A nanobody against a CoA-binding domain-containing protein

A helix lysine stands out at this site on the target, a CoA-binding domain-containing protein. Aspartates and nonpolar side chains lie nearby, so a binder meets both charged and oily surface. Every structure and outcome here is a computed prediction, with no assay behind it.

Target sequence: MERDSCTDDDIRKIYTLKNIAVVGMSKNPDKAAHYVPRYLIDNGFNVIPVNPTATEILGRKCYPTLLDVPDTVDIVDVFRPSDQVLQVIEESVKIKPKVIWLQEGIHNLEAEDVARKAGIPIVVFNRCMLAEHQRLF

Starting nanobody: DVQLVESGGGLVQPGGSLRLSCAASESIDSDDFSAWYRQGPGEQRELVAVIAPSGKTRYADSVKGRFTISRDNAKNMVYLLMSNLRPEDTAVYYCNRFIVPPWGQGTQVTVSS

Predicted starting complex, target first:
């Protein structure tokens, strides 16, 4: 699976952003959609869970949609199958994050192009935010 | 706090050129993402160009081949060279950097026949 063209320096700079909305965040501790955001919380990031099936995850209020999030969102971190990413992107562009980050195994050329055309400056795909943070820090 | 100040706007005829500048009030990290946005009358603010810490650039489709983003880290400056300007490029242009608070006052570009 292809990865984006970001360099290590580009990725390091993204981690200066602190407000991360995690779409598809899971209550199940065995899933990446749980232990990756847990890692981010432990490393000082402000994680905002987004999942229509939960009201709280890891002690944090969980919102049904991105549009319900009252906080400033810098990064939208996506744990949805590649065939569901377009819908997430269409919501994300309305809140104008600086970064949309599609987790490992997730790549959708049409959705990524939609994000760029809607003015999202940075799209990262097929990378794990936990793995990249451990590798670079 | 670091503040961003945009300049270089003005009135220009279609086909003309302008160079916009974005100054930071103090030295900032040269490896930051920097971007230019614009906002036309009654429109949402839209991304025009991005330059990454690596130096890689990306442009909105509407400006590809006509606009060039660049930076001069020694002067804490980011630039937007706009060529072959069209009436639809009329907007207030804003620069933005990931490290700095969100928006300056912008600089008006008016392209009028």
């Amino acid at each position: 699976m292809e990865r984006d063209s970001c360099t290590d320096d580009d990725i390091r700079k993204i981690y200066t952003l602190k407000n991360i909305a995690v779409v598809g965040m899971s209550k199940n501790p065995d899933k990446a959609a749980h232990y990756v955001p847990r890692y981010l919380i432990d490393n000082g990031f402000n994680v905002i869970p987004v999942n229509p099936t939960a009201t709280e995850i890891l002690g944090r209020k969980c919102y049904p949609t991105l549009l319900d999030v009252p906080d400033t969102v810098d990064i939208v971190d996506v744990f949805r199958p590649s065939d569901q990413v377009l819908q997430v992107i269409e919501e994300s562009v309305k809140i104008k994050p600086k970064v949309i980050w599609l987790q490992e195994g997730i790549h959708n050329l049409e959705a990524e192009d939609v994000a760029r055309k809607a003015g999202i400056p940075i799209v990262v795909f097929n990378r794990c935010m936990l793995a990249e943070h451990q590798r670079l820090f | 706090d670091v503040q961003l100040v945009e300049s270089g706007g003005g009135l220009v005829q279609p086909g003309g050129s302008l160079r916009l500048s974005c100054a930071a009030s103090e030295s900032i990290d040269s490896d930051d993402f920097s971007a230019w946005y614009r906002q036309g009358p009654g429109e949402q603010r839209e991304l025009v160009a991005v330059i990454a810490p690596s130096g890689k650039t990306r442009y909105a489709d509407s400006v590809k081949g006509r606009f060039t983003i660049s930076r001069d880290n020694a002067k804490n400056m980011v630039y937007l060279l706009m060529s072959n300007l069209r009436p639809e490029d009329t907007a207030v242009y804003y620069c933005n950097r990931f490290i700095v608070p969100p928006w300056g006052q912008g600089t008006q570009v008016t392209v009028s026949s």

Numbering runs sequentially along each chain, not by an antibody scheme. The lysine is target Lys13, which forms salt bridges with Asp29 and Asp31 in the binder's CDR1 loop. Binder Phe33 rests against target Asp10, Lys13, Ile14 and Ile122. CDR2 reaches from target Ser5 to Pro121, and CDR3 contributes Phe98 near target Leu17.

Trial 1, Lys56Asn, is predicted to be tolerated, with little effect either way. In CDR2, the lysine hydrogen-bonds to the backbone of target Ser5, while the shorter asparagine only grazes Ser5, Thr7 and Asp10. That bond appears dispensable. The starting design stays.

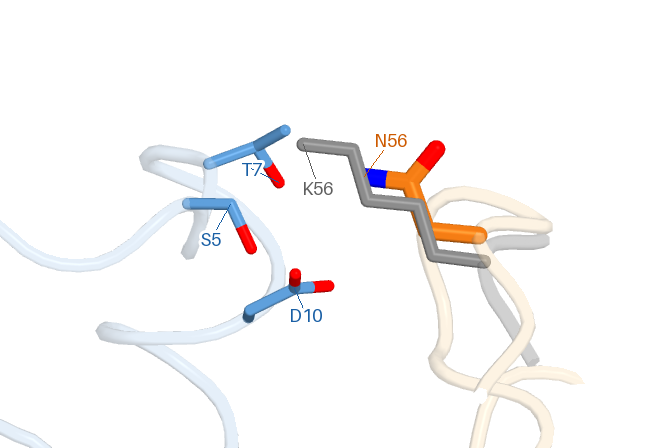
Lys56Asn, with the old side chain in gray, the new one in orange, and target Ser5, Thr7 and Asp10 in blue. Here and below, any dashes link polar atoms that lie close in one sampled model; the description keeps to bonds found in a majority of the models.

Trial 2, Arg58Tyr, brings a large predicted gain and is carried forward. The CDR2 arginine hydrogen-bonds to the backbone of target Ile120 and Pro121, but it also presses against the positively charged target Arg116. Tyrosine keeps the packing on Arg116 without the charge. Relief of repulsion probably outweighs losing those bonds and the contact between binder Leu47 and target Gly119.

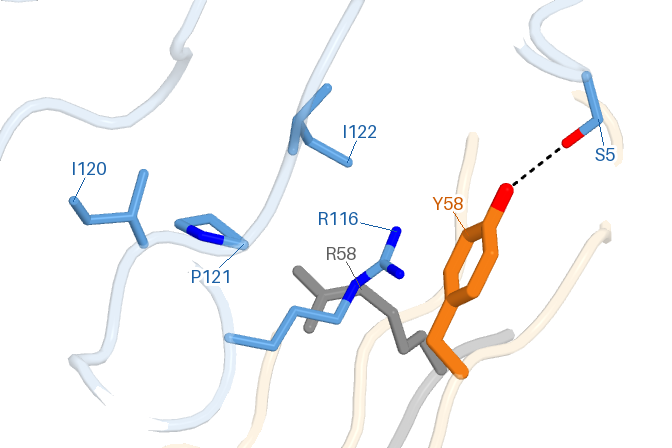
Arg58Tyr beside target Arg116, Ile120 and Pro121.

In trial 3, Ile99Lys is predicted to impair binding severely. This CDR3 isoleucine has no lasting contact with the target, whereas lysine reaches target Thr16. The added contact does not explain the loss, though a positive charge near target Lys13 may be unwelcome. Ile99 stays.

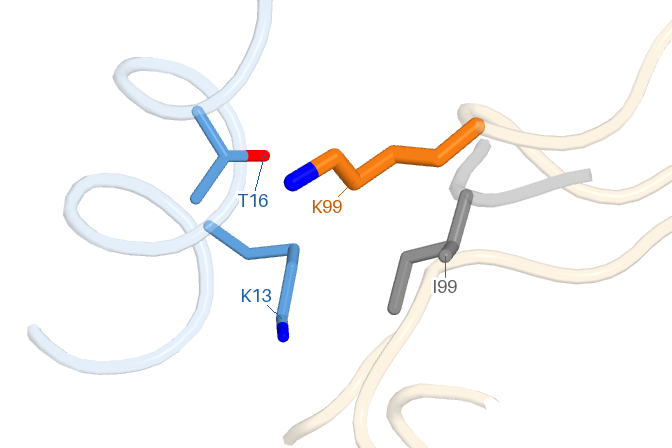
Ile99Lys with target Lys13 and Thr16.

Trial 4, Arg97Tyr, is predicted to be very damaging and is dropped. The CDR3 arginine only brushes target Lys98, and the tyrosine variant makes a backbone hydrogen bond to it. These contacts leave the result unexplained.

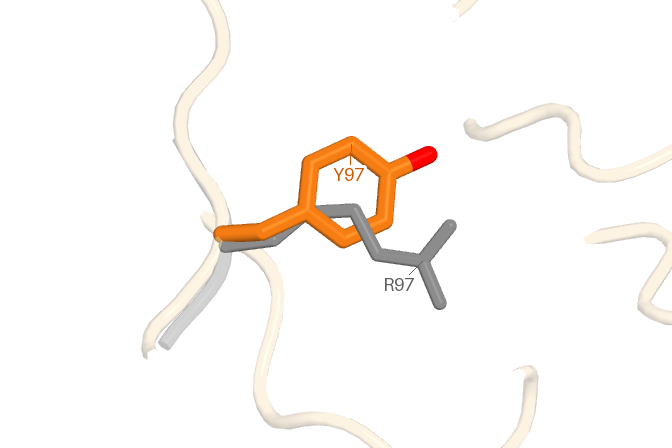
Arg97Tyr, with no target residue close enough to be drawn.

Trial 5 combines Asp32Leu + Ser54Gly + Tyr58Ile, for a large predicted loss. In the best design so far, Asp32 skims target Lys13, Ser54 lies against target Thr7 and hydrogen-bonds to Asp10, and Tyr58 leans on target Arg116. The variant cannot be placed reliably on the target, so its contacts are unknown. No single change can be blamed, and none is kept.

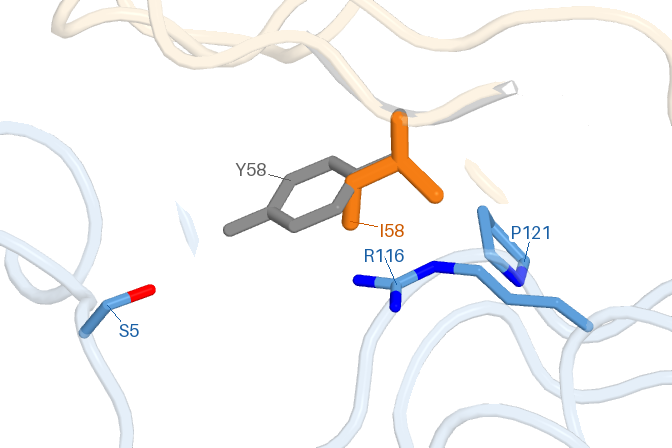
Tyr58Ile laid onto the earlier design's pose, near target Ser5, Arg116 and Pro121.

For trial 6, Phe33Asn + Ala52Val + Ile99Gly is predicted to impair binding greatly and is set aside. Beforehand, Phe33 spans the target helix and Ile122, Ala52 just reaches target Asp10, and Ile99 has no regular partner. Afterward, no dependable binding arrangement emerges. Replacing a broad ring with a small polar group could be costly, but that change is not isolated.

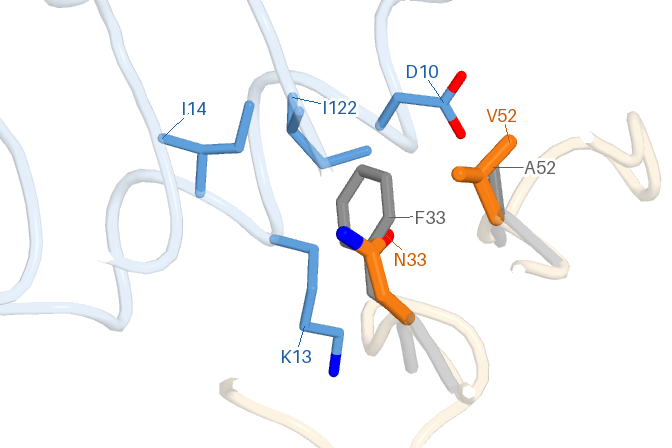
Phe33Asn + Ala52Val overlaid on the earlier pose, with target Asp10, Lys13, Ile14 and Ile122.

Trial 7, Ser30Lys + Phe33Leu + Phe98Val, gives a large predicted loss and is not kept. Binder Ser30 has no persistent contact, but Phe33 covers the target helix and Phe98 lies against target Leu17, Lys98 and Val99. The variant's placement is uncertain. Shrinking both rings may remove too much nonpolar surface, although the new charge could also contribute.

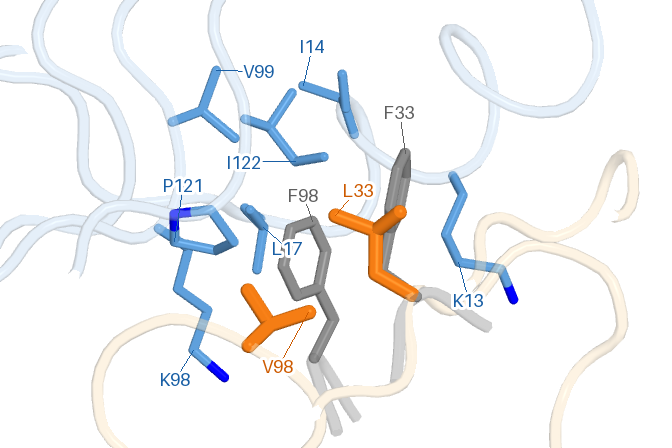
Phe98Val + Phe33Leu overlaid on the earlier pose, with target Lys13, Ile14, Leu17, Lys98 and Ile122.

In trial 8, Ile99Thr is predicted to be advantageous, and it joins the best design so far. Where isoleucine makes no steady contact, threonine lightly touches target Lys13 and Thr16. Elsewhere, binder Lys56 gains a hydrogen bond to target Ser5. A small, uncharged polar group may suit these polar neighbors.

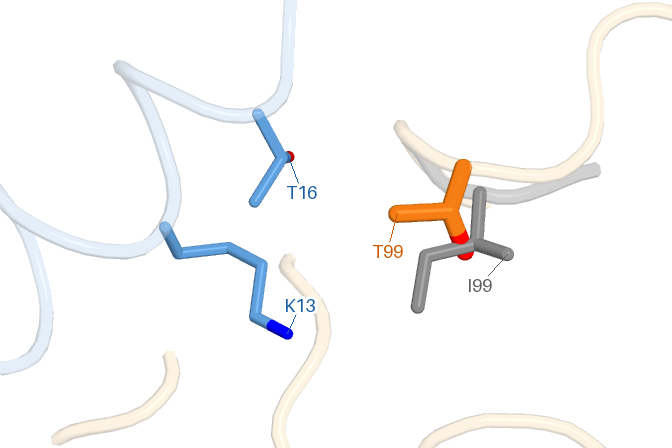
Ile99Thr with target Lys13 and Thr16.

Trial 9, Pro53Ala, is predicted to be strongly damaging. The CDR2 proline sits against target Asp10 and Lys13. Alanine still meets Lys13 but trades packing on Asp10 for a backbone hydrogen bond. Binder Lys56 shifts its bond to the backbone of target Ser5, and binder Phe98 loses target Val99. Alanine may offer too little bulk or loop stiffness, and Pro53 stays.

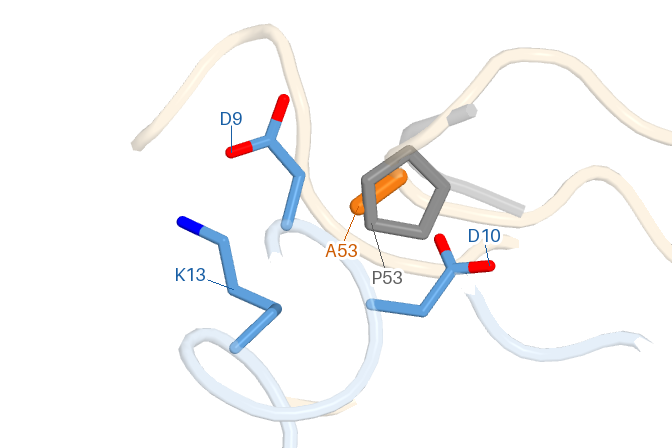
Pro53Ala beside target Asp9, Asp10 and Lys13.

Trial 10, Thr99Val, is a predicted loss, so threonine remains. The light contacts with target Lys13 and Thr16 disappear. Valine has nearly threonine's shape, with a methyl in place of the hydroxyl, which suggests that polarity is what helps here.

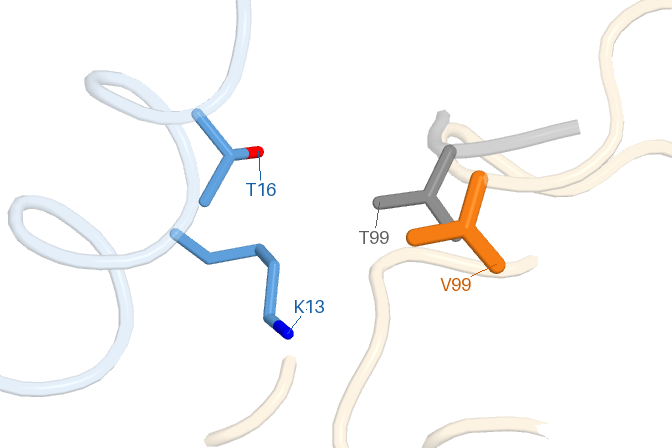
Thr99Val with target Lys13 and Thr16.

In trial 11, Tyr58Asp is predicted to impair binding and is dropped. Aspartate replaces packing on target Arg116 with a salt bridge. Binder Tyr59 adds a backbone hydrogen bond to that arginine, and binder Leu47 regains target Gly119. Pairing charges means stripping water from them, so the bridge may be worth less than the ring's packing.

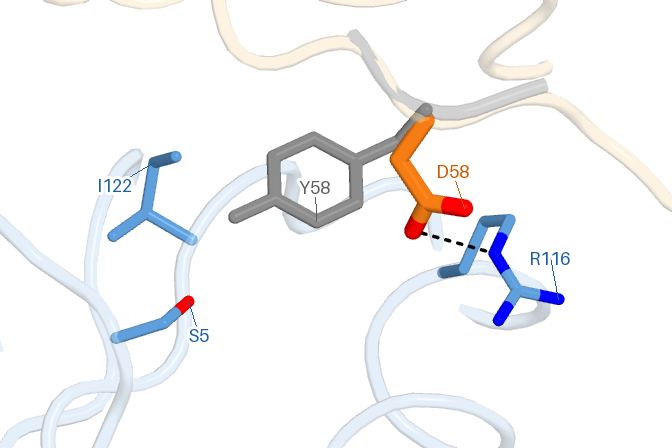
Tyr58Asp near target Ser5, Arg116 and Ile122.

Trial 12, Asp31Asn, is predicted to be neutral and is not adopted. By now this CDR1 aspartate only grazes target Lys13, and asparagine makes a backbone hydrogen bond there. The negative charge at binder position 31 seems unnecessary.

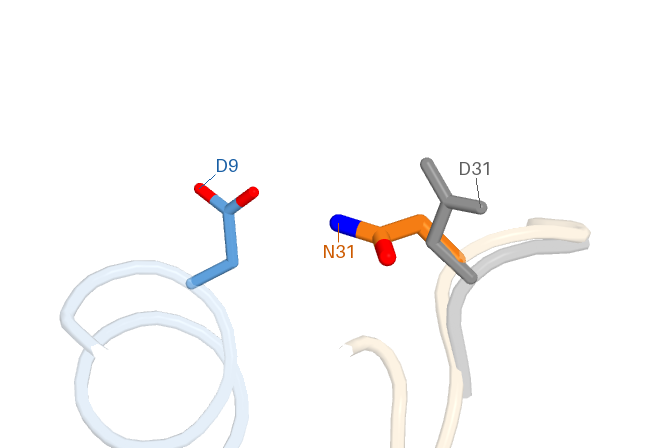
Asp31Asn with target Asp9.

Trial 13, Asp31Ile + Pro53Val + Phe98Val, is predicted to improve binding, and all three changes are carried forward. Ile31 turns a faint contact with target Lys13 into a backbone hydrogen bond. Val53 keeps proline's packing on target Asp10 and Lys13, extends it to Asp9, and adds a backbone hydrogen bond to Asp10. Binder Val98 retains target Lys98, Pro121 and Ile122 but gives up Leu17 and Val99. Binder Asp32 also settles against target Lys13, and binder Leu47 against target Gly119. A closer fit along the helix may be responsible, but the credit belongs to the set.

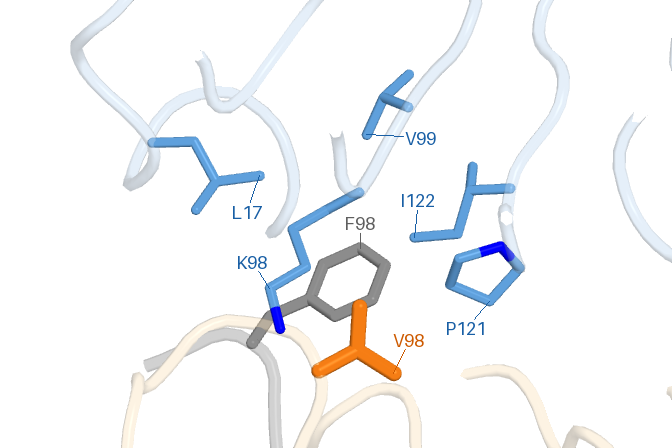
Phe98Val among target Leu17, Lys98, Val99, Pro121 and Ile122.

With trial 14, Phe33Lys + Ala52Phe + Tyr58Trp, comes a large predicted loss, and the set is discarded. It alters the binder's ring against target Lys13 and Ile14, its small residue by target Asp10, and its partner for target Arg116. No trustworthy complex results. Charge in a nonpolar contact and crowding by larger rings are both possible causes.

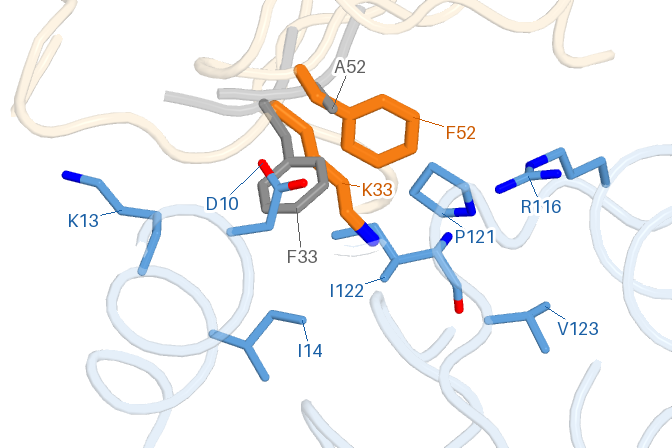
Phe33Lys + Ala52Phe overlaid on the earlier pose, with target Asp10, Lys13, Ile14 and Ile122.

Trial 15, Ser54Lys + Lys56Ser + Val100Tyr, is predicted to be tolerated, leaving the best design so far unchanged. Lys54 still meets target Thr7 but exchanges serine's hydrogen bonds to Asp10 for packing and a salt bridge with Asp9. Ser56 loses the bond to target Ser5 and only skims it, while Tyr100 loses valine's faint touch on target Lys98. Gains and losses may cancel.

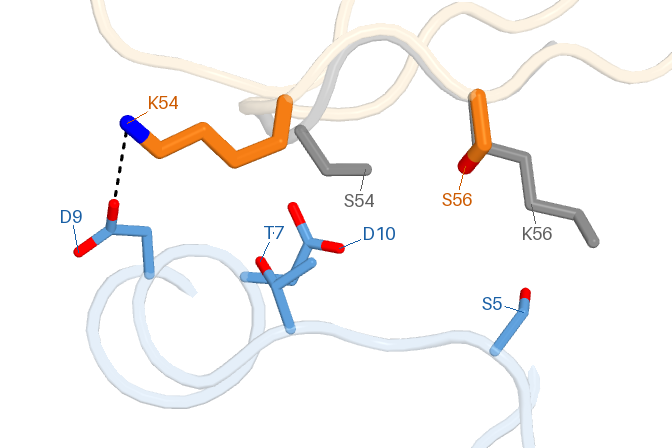
Ser54Lys + Lys56Ser beside target Ser5, Thr7, Asp9 and Asp10.

In trial 16, Asp29Ser + Phe33Val + Val53Asn is predicted to be highly damaging and is not kept. The changes remove the charge that pairs with target Lys13, shrink the ring over target Ile14 and Ile122, and put a polar group where valine meets target Asp9 and Asp10. The variant has no reliable placement, and the three effects cannot be separated.

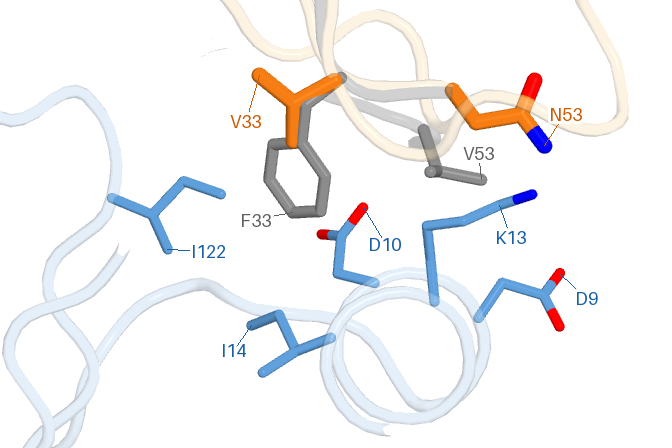
Phe33Val + Val53Asn overlaid on the earlier pose, with target Asp9, Asp10, Lys13, Ile14 and Ile122.

The best design overall comes from trial 13 and carries Asp31Ile + Pro53Val + Arg58Tyr + Phe98Val + Ile99Thr. It shows a large predicted gain over the start, and its interface is modelled with confidence.

Final nanobody: DVQLVESGGGLVQPGGSLRLSCAASESIDSIDFSAWYRQGPGEQRELVAVIAVSGKTYYADSVKGRFTISRDNAKNMVYLLMSNLRPEDTAVYYCNRVTVPPWGQGTQVTVSS

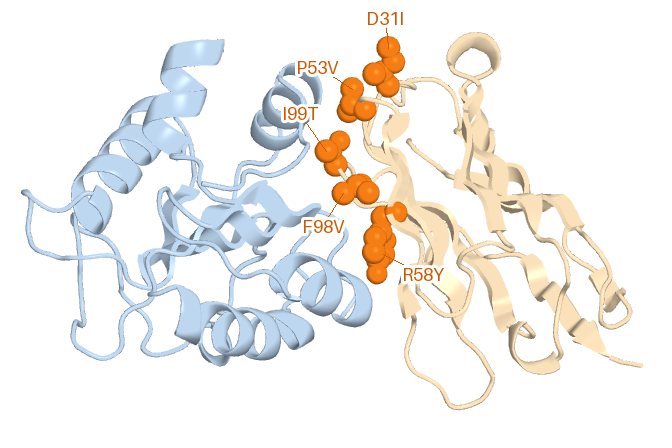
The final complex, with the target in pale blue, the binder in pale orange and the side chains that differ from the start as orange spheres.

The predictions favor a binder that surrounds target Lys13 and covers the nonpolar surface beside it. Binder Asp29 supplies the salt bridge, Ile31 a backbone hydrogen bond, and Asp32 and Phe33 the packing. Phe33 looks worth keeping, since every variant without it fares far worse, though all carry other changes too. Nonpolar binder residues Leu47, Val50 and Val98 cover target Pro121.

The clearest predicted preferences are a neutral tyrosine at binder position 58, against target Arg116, and a small polar threonine at 99, which finally rests on target Lys13 and Leu17. Binder position 53 suits proline or, with its accompanying changes, valine, while 31, 54 and 56 appear more forgiving. The predictions argue against arginine or aspartate at 58, lysine or valine at 99, alanine at 53 and tyrosine at 97, even where these offer an extra hydrogen bond or salt bridge.